User: The target is the putative bacterial HTH-type transcriptional regulator YbaQ: MTAYIPPKHPGAILLEKFLIPLGITQLVLSKDVNIPLRRINEICRGKRSMTPETAFRLAIYFQMSPEVWLVMQHRYELELIKQKDAVRLKREVRPFSGVIGDIAACYQ

The starting nanobody, numbered sequentially, is: QVQLQESGGGLVQPGGSLRLSCTASESIAHIFLMGWYRQISGKERELVARIMLRFDKTDYSDSVKGRFTITRDNTKNTVYLQMNSLKRGDTAVYYCNALVFENGDFDFIWGQGTQVTVSS

Modelled complex:
């Protein structure tokens, strides 16, 4: 399998693009956002999802929109589905045909 | 996609000054972090200066503190690097970068670089 790129957990983005470049330890982050250190560590290791409350706390800390953290979390989860389940789901789901039913008959 | 364009490089004598500019193709008001890195020939790219735009907070490598200043102008979507008291060791390709949120992800993007040569 050449050119495989695993999906990036938002915790890895937090660690690699924010904490490490800015010299912020997980302990300092934990204290400043009031989230237990173990939870911060699990997020950074990709073992725990970012919840809306966590996203909001991070958004206050970094002065950014809380939605960016949630978008990254959902993108990560959708990419996992694409890699593991897409063939099965395409088989299980019948696309809308594009044919619109008779609206007048529906009101009878 | 955000693109970065550097300008202002050139040849200068030791003790001289240059001002580098980095212009973003979109507003920098929503960019978290912009900065300048340099690559001295035969070495890895190293941080020179950066600015956390929301906090208006700057950070400099020890080798340039007191000589270089990073500033920004949001109306021109531009970050500047004023380089004073230049030394031969400052000769490098200088790259602008930014941490940008696009397509559901944060990535560092880079300009193409501008050459600064300090030589008599």
């Amino acid at each position: 399998m050449t050119a495989y790129i695993p999906p990036k957990h938002p915790g890895a983005i937090l660690l690699e693009k924010f904490l490490i470049p800015l010299g912020i330890t997980q302990l300092v982050l934990s204290k400043d956002v009031n989230i237990p250190l173990r939870r911060i560590n699990e997020i950074c290791r990709g073992k725990r999802s970012m919840t809306p409350e966590t996203a909001f706390r991070l958004a206050i800390y970094f002065q950014m929109s809380p939605e960016v953290w949630l978008v990254m979390q959902h993108r990560y989860e959708l990419e996992l589905i694409k890699q593991k389940d897409a063939v099965r789901l395409k088989r299980e789901v019948r696309p809308f045909s594009g044919v619109i039913g008779d609206i007048a008959a529906c009101y009878q | 996609q955000v693109q970065l364009q550097e300008s202002g490089g050139g040849l200068v004598q030791p003790g001289g000054s240059l001002r580098l500019s980095c212009t973003a193709s979109e507003s920098i008001a929503h960019i978290f972090l912009m900065g300048w890195y340099r690559q001295i020939s035969g070495k890895e790219r190293e941080l020179v200066a950066r600015i956390m735009l929301r906090f208006d907070k700057t950070d400099y490598s020890d080798s340039v503190k007191g000589r270089f200043t990073i500033t920004r102008d949001n109306t021109k979507n531009t970050v500047y690097l004023q380089m004073n008291s230049l030394k031969r060791g400052d000769t490098a390709v200088y790259y602008c970068n930014a941490l940008v949120f696009e397509n559901g992800d944060f990535d560092f993007i880079w300009g193409q670089g501008t050459q600064v040569t300090v030589s008599s």

Reply: All structures and binding effects here are computed, not measured, and may be mistaken.

User: What does L99N/G104D do?

Reply: Predicted binding is greatly reduced. In CDR3, L99 originally rests against the target's K17 and F18, while G104 grazes V71, M72 and R75. The mutant has no reliable modelled position. Polar groups may suit these largely hydrophobic surroundings poorly, but either edit could be responsible.

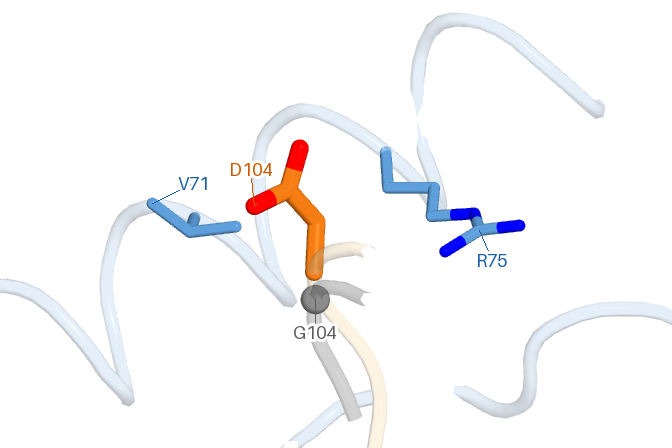
G104D near target V71 and R75, with the old side chain gray, the new one orange and target residues blue. In every panel, a dashed line is a polar contact in that particular model; the discussion ignores those that don't recur across predictions.

User: And F106L/F108P?

Reply: It ranks far below the starting design and cannot be placed with confidence. F106 normally fills a hydrophobic patch formed by target I13, F18, M64, V68 and M72, and F108 lies against K17. Leucine may underfill the patch, or proline may distort CDR3.

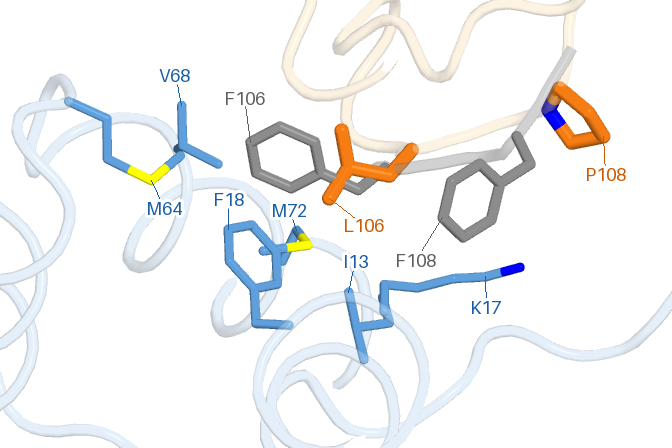
F106L/F108P with target I13, K17, F18, M64, V68 and M72.

User: What about G104F alone?

Reply: Predicted affinity increases, making this the best design so far. Where glycine offers almost nothing, the ring lies against target V71 and R75. The added surface apparently outweighs a lost hydrogen bond between the nanobody's N103 backbone and R75.

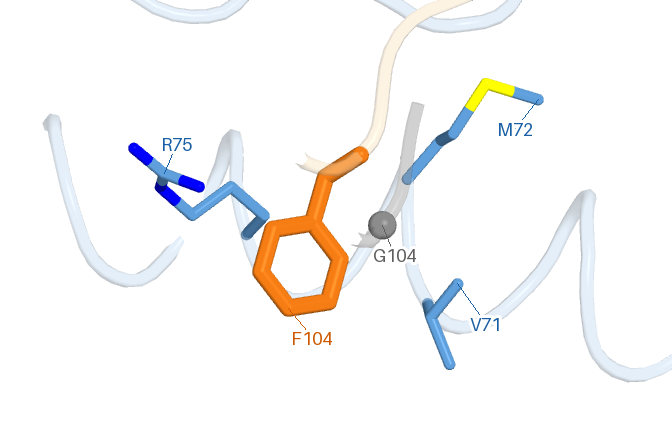
G104F beside target V71, M72 and R75.

User: Does adding H30S matter?

Reply: Predicted binding is essentially unchanged, so H30 stays. Neither side chain at this CDR1 position keeps contact with the target, which probably explains the indifference.

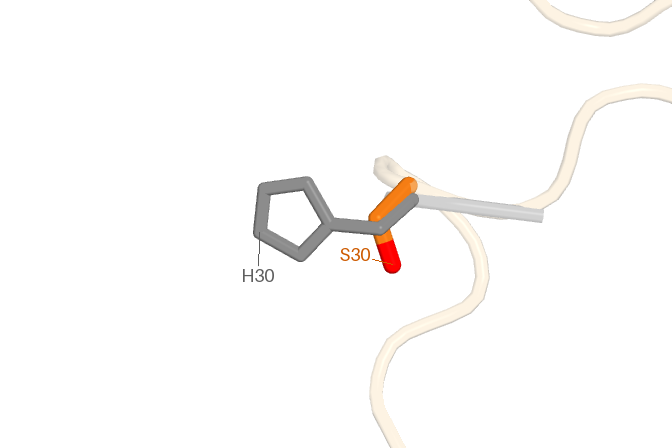
H30S, with no target residue close enough to draw.

User: How does F101W fare?

Reply: It ranks about level with the best design so far and is not kept. Both rings cover target V68 and M72 from CDR3, so the larger one seems to fit without finding anything extra.

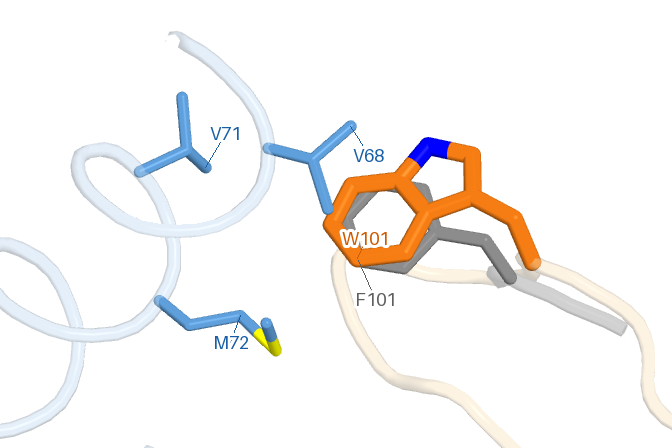
F101W near target V68, V71 and M72.

User: What happens with L33M/F55G/F108W?

Reply: Predicted binding is improved, and all three edits carry forward. In CDR1, M33 settles against target L22, which leucine only brushes. W108 trades phenylalanine's contact with K17 and P21 for contact with P21 and L22, plus a hydrogen bond to the K17 backbone. In CDR2, G55 gives up the ring's hold on F62 and Q63, but the nanobody's M52 now reaches F62.

Its D105 also gains contact with I13 and a salt bridge to K17, while R50 loses its hydrogen bond to the P21 backbone and L99 leaves K17. With so much shifting, no single edit can take the credit.

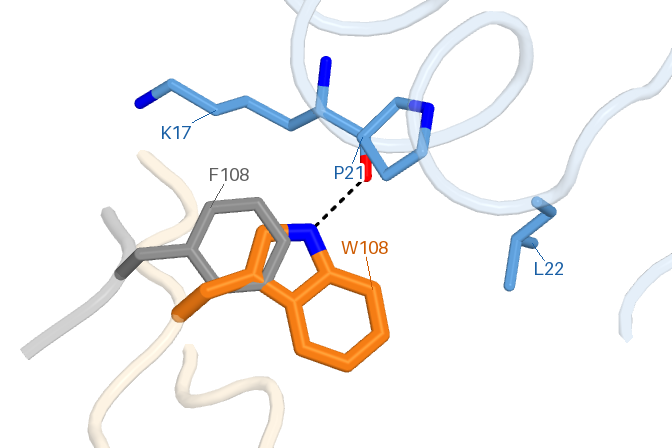
F108W with target K17, P21 and L22.

User: What about D56S/F101K?

Reply: Predicted affinity holds about steady, and neither edit is kept. Position 56 in CDR2 only skims target Q63 either way. K101 loses M72 but still meets V68, perhaps because lysine's long hydrocarbon stem partly substitutes for the ring.

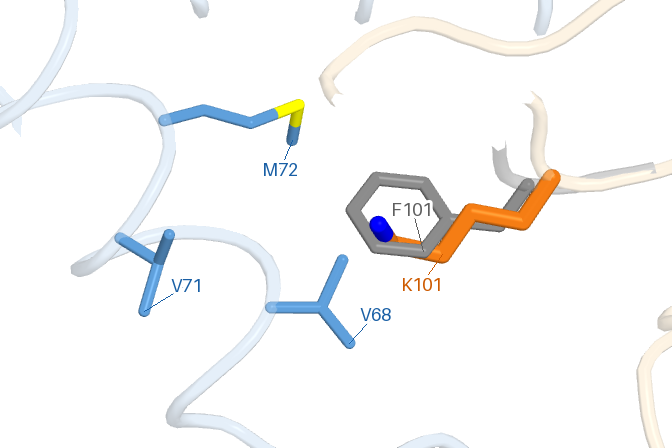
F101K near target V68, V71 and M72.

User: And F32W/F101M?

Reply: This is a poorer predicted binder than the best design so far. W32 in CDR1 touches target M64 just as phenylalanine does. M101 keeps V68 but loses M72, and the nanobody's D105 leaves I13. Since the lysine mutant loses M72 without penalty, bulk at 32 may be the problem, though the edits are not separated.

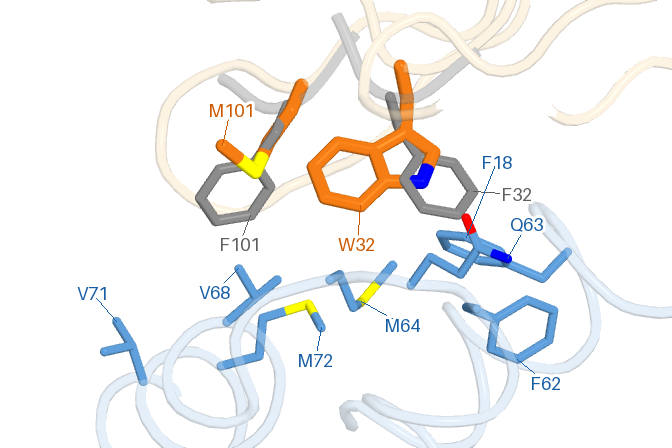
F32W/F101M with target F18, F62, Q63, M64, V68, V71 and M72.

User: What does R50W/M52N/F106Q give?

Reply: Predicted affinity decreases sharply, and no dependable complex emerges. Beforehand, R50 and M52 in CDR2 cover target L22, F62 and Q63, while F106 fills its hydrophobic patch and hydrogen-bonds to K17 through the backbone. A polar glutamine in that patch is a plausible cause, but the other edits could contribute.

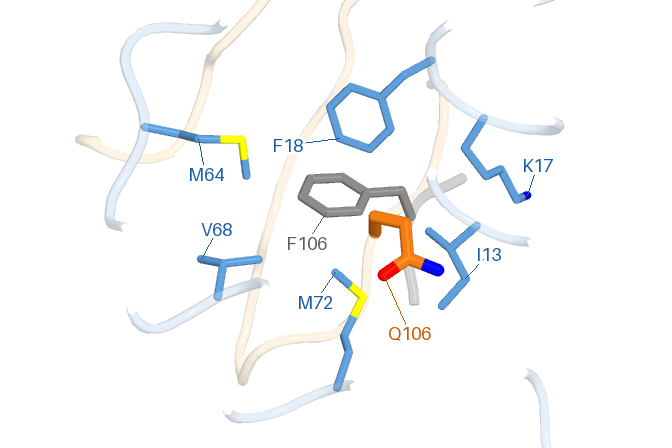
F106Q with target I13, K17, F18, M64, V68 and M72.

User: How about L53I/K57T?

Reply: It ranks higher and becomes the best design so far. Both edits are in CDR2, where position 53 makes no lasting target contact before or after. K57 hardly reaches target Q63, whereas the short, polar T57 hydrogen-bonds to it. That bond is the likelier explanation, although I53 could help shape the loop.

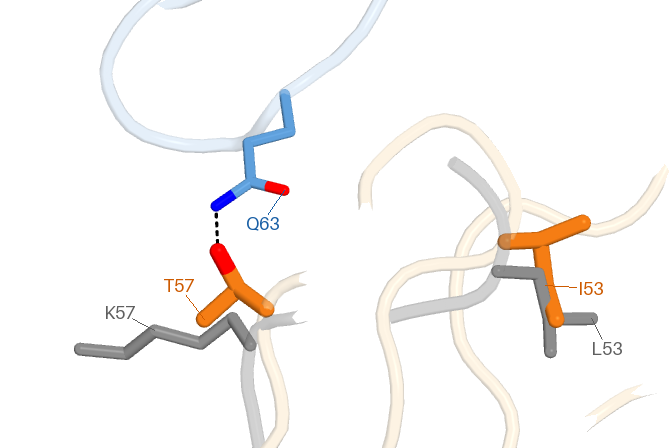
L53I/K57T near target Q63.

User: And F32V/E102S?

Reply: Predicted binding is improved, so both edits are kept. V32 retains target M64 but gives up V68, and position 102 in CDR3 stays off the target. The nanobody's R54 gains M64 while its M33 loses F18. A smaller residue at 32 might let the loops settle differently, but the contacts do not clearly explain the gain.

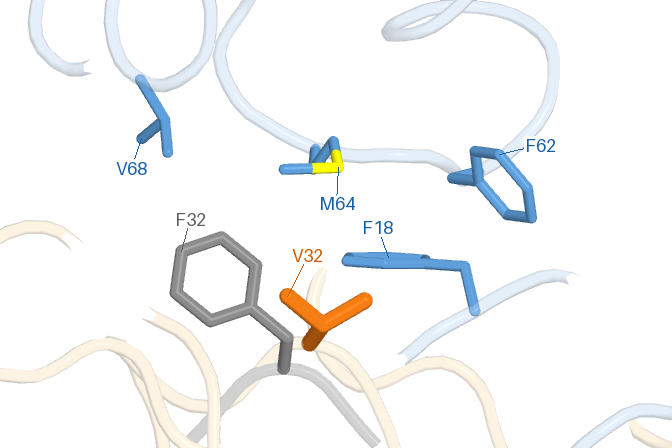
F32V with target F18, F62, M64 and V68.

User: What does F101V do?

Reply: Predicted affinity decreases, so F101 stays. Valine loses both target V68 and M72, and a new contact between the nanobody's F106 and target W69 does not compensate. Tryptophan, lysine and methionine all reach V68, suggesting that valine is too short.

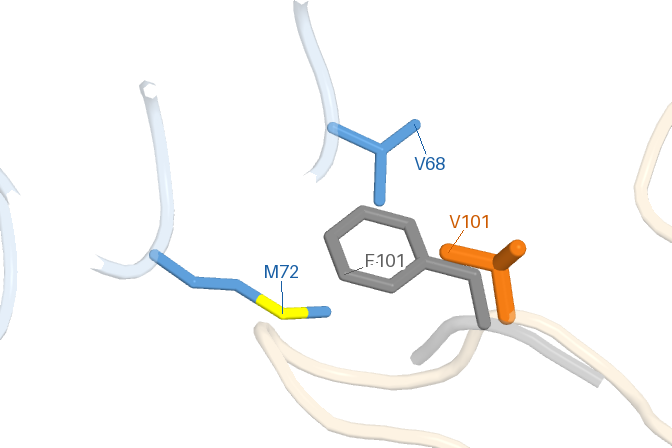
F101V near target V68 and M72.

User: What about R54L/L99M?

Reply: The mutant ranks below the best design so far. In CDR2, R54 stretches along target M64 and S65, whereas leucine meets Q63 and M64. M99 keeps the F18 contact, but the nanobody's R50 slips off L22. Arginine's reach may matter, though methionine could also fit less well at 99.

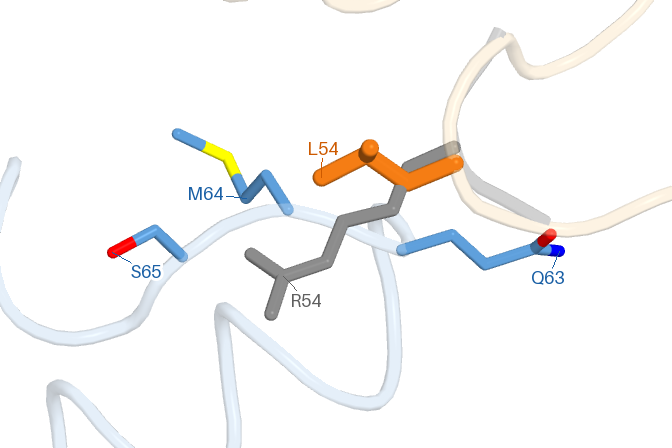
R54L beside target Q63, M64 and S65.

User: How does V32M/G55W/D105N compare?

Reply: Predicted binding is reduced. M32 adds target F18 and F62 to its M64 contact, and W55 and T57 both press against Q63, although R50 loses L22. Neutral N105 still touches I13 but forfeits aspartate's salt bridges to K8 and K17. Losing that charge pairing plausibly costs more than the added bulk returns.

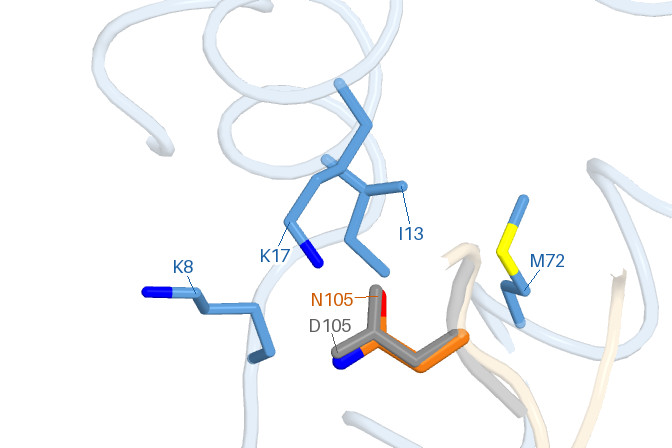
D105N with target K8, I13, K17 and M72.

User: And M52T?

Reply: It is a comparable predicted binder and is not kept. Threonine gives up target F62 but stays against Q63 and adds a hydrogen bond to it. The nanobody's V32 also picks up F18, and D105 nestles against K8. The gains and loss seem to cancel.

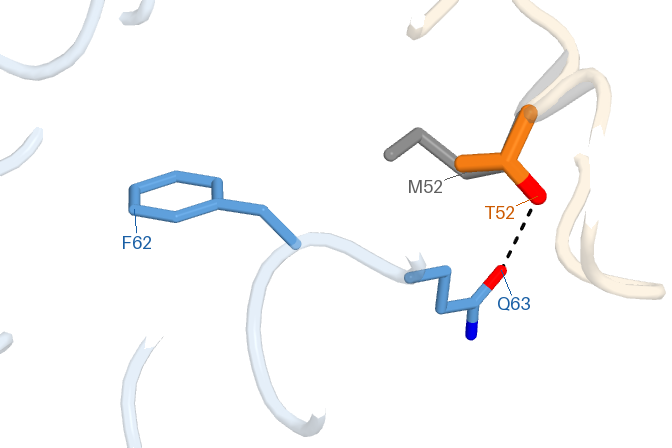
M52T beside target F62 and Q63.

User: What if it comes as M34V/M52T/D56G?

Reply: Predicted binding is about unchanged, so the best design so far stands. T52 makes the same trade of target F62 for a hydrogen bond to Q63. Position 34 stays off the target and 56 remains at the fringe of Q63, so both appear tolerant.

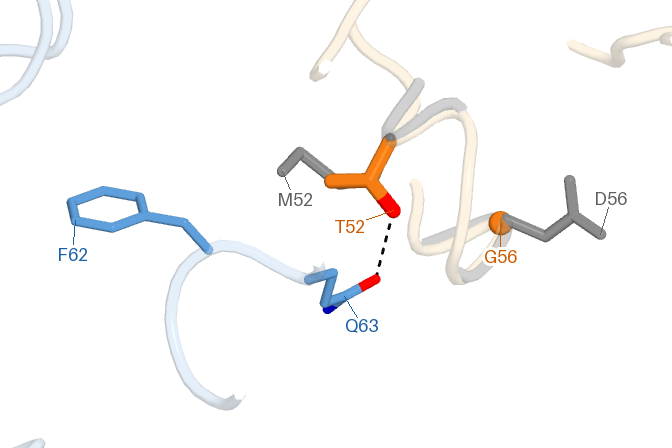
M52T/D56G near target F62 and Q63.

User: What does F106D do?

Reply: Predicted affinity decreases steeply, leaving no trustworthy binding arrangement. This edit isolates the ring that touches target I13, K17, F18, M64, V68 and M72. Aspartate would both underfill that patch and bury a charge in it. Together with the leucine and glutamine mutants, this suggests F106 is an anchor.

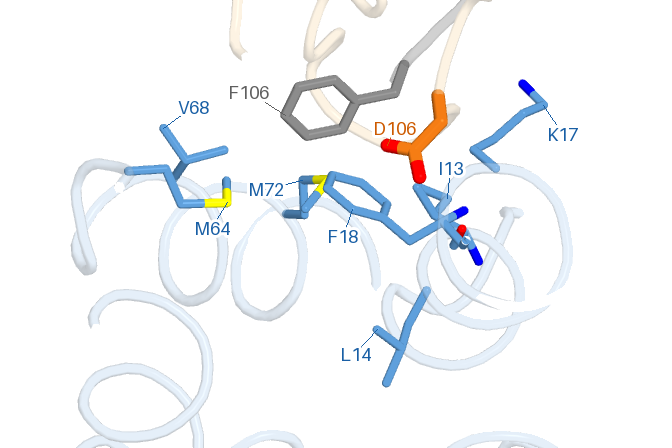
F106D laid onto the earlier design's pose, with target I13, L14, K17, F18, M64, V68 and M72.

User: And R54T/T57P/W108Y?

Reply: It ranks far lower than the best design so far. T54 exchanges target M64 and S65 for a hydrogen bond to the Q63 backbone. P57 touches Q63 but loses threonine's hydrogen bond. Y108 keeps P21 and the bond to the K17 backbone, and leans on K17 instead of L22. The nanobody's V32 also leaves M64, and M52 leaves Q63. Proline may disturb CDR2, but the blame cannot be assigned to one edit.

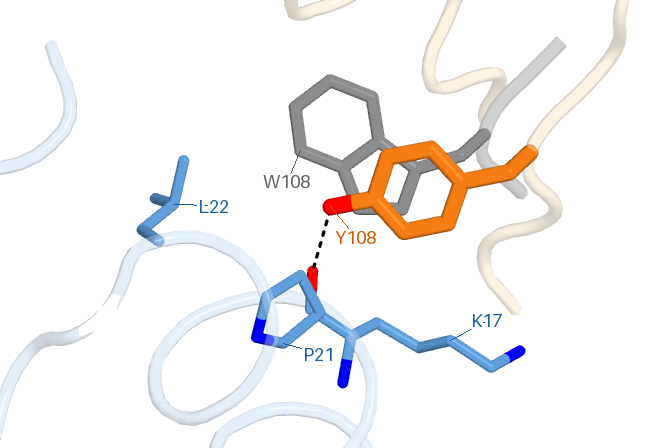
W108Y with target K17, P21 and L22.

User: Which design is best overall?

Reply: It carries F32V/L33M/L53I/F55G/K57T/E102S/G104F/F108W and is a far better predicted binder than the start, with a confidently modelled interface: QVQLQESGGGLVQPGGSLRLSCTASESIAHIVMMGWYRQISGKERELVARIMIRGDTTDYSDSVKGRFTITRDNTKNTVYLQMNSLKRGDTAVYYCNALVFSNFDFDWIWGQGTQVTVSS

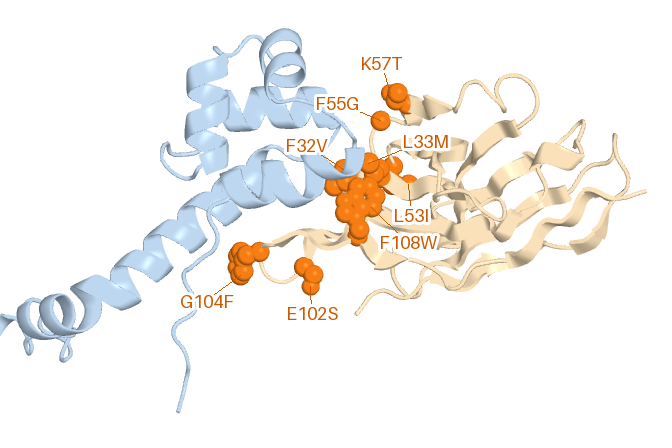
The final complex, with the target pale blue, the nanobody pale orange and side chains that differ from the start as orange spheres.

User: What does this target want from a binder?

Reply: The predictions favor a CDR3 that covers its hydrophobic helical surface. F106 is central, filling the patch around target I13, F18, M64, V68 and M72. Beside it, they favor a ring at 104 against V71 and R75, and a side chain at 101 long enough to reach V68.

Evidence from combined edits supports leucine at 99 against F18, tryptophan at 108 against P21 and L22, and methionine at 33 against L22. Acidic side chains suit the target's lysines, with D105 pairing with K8 and K17, and D107 with K17. Along the target's Q63 to S65 loop, the favored arrangement has a compact V32, a long R54 and a hydrogen-bonding T57, while 52 accepts methionine or threonine.

The predictions argue most clearly against a small, charged residue at 106 or a short one at 101. Less certainly, they disfavor polar 99, neutral 105, bulky 32, shortened 54 and proline at 57 or 108.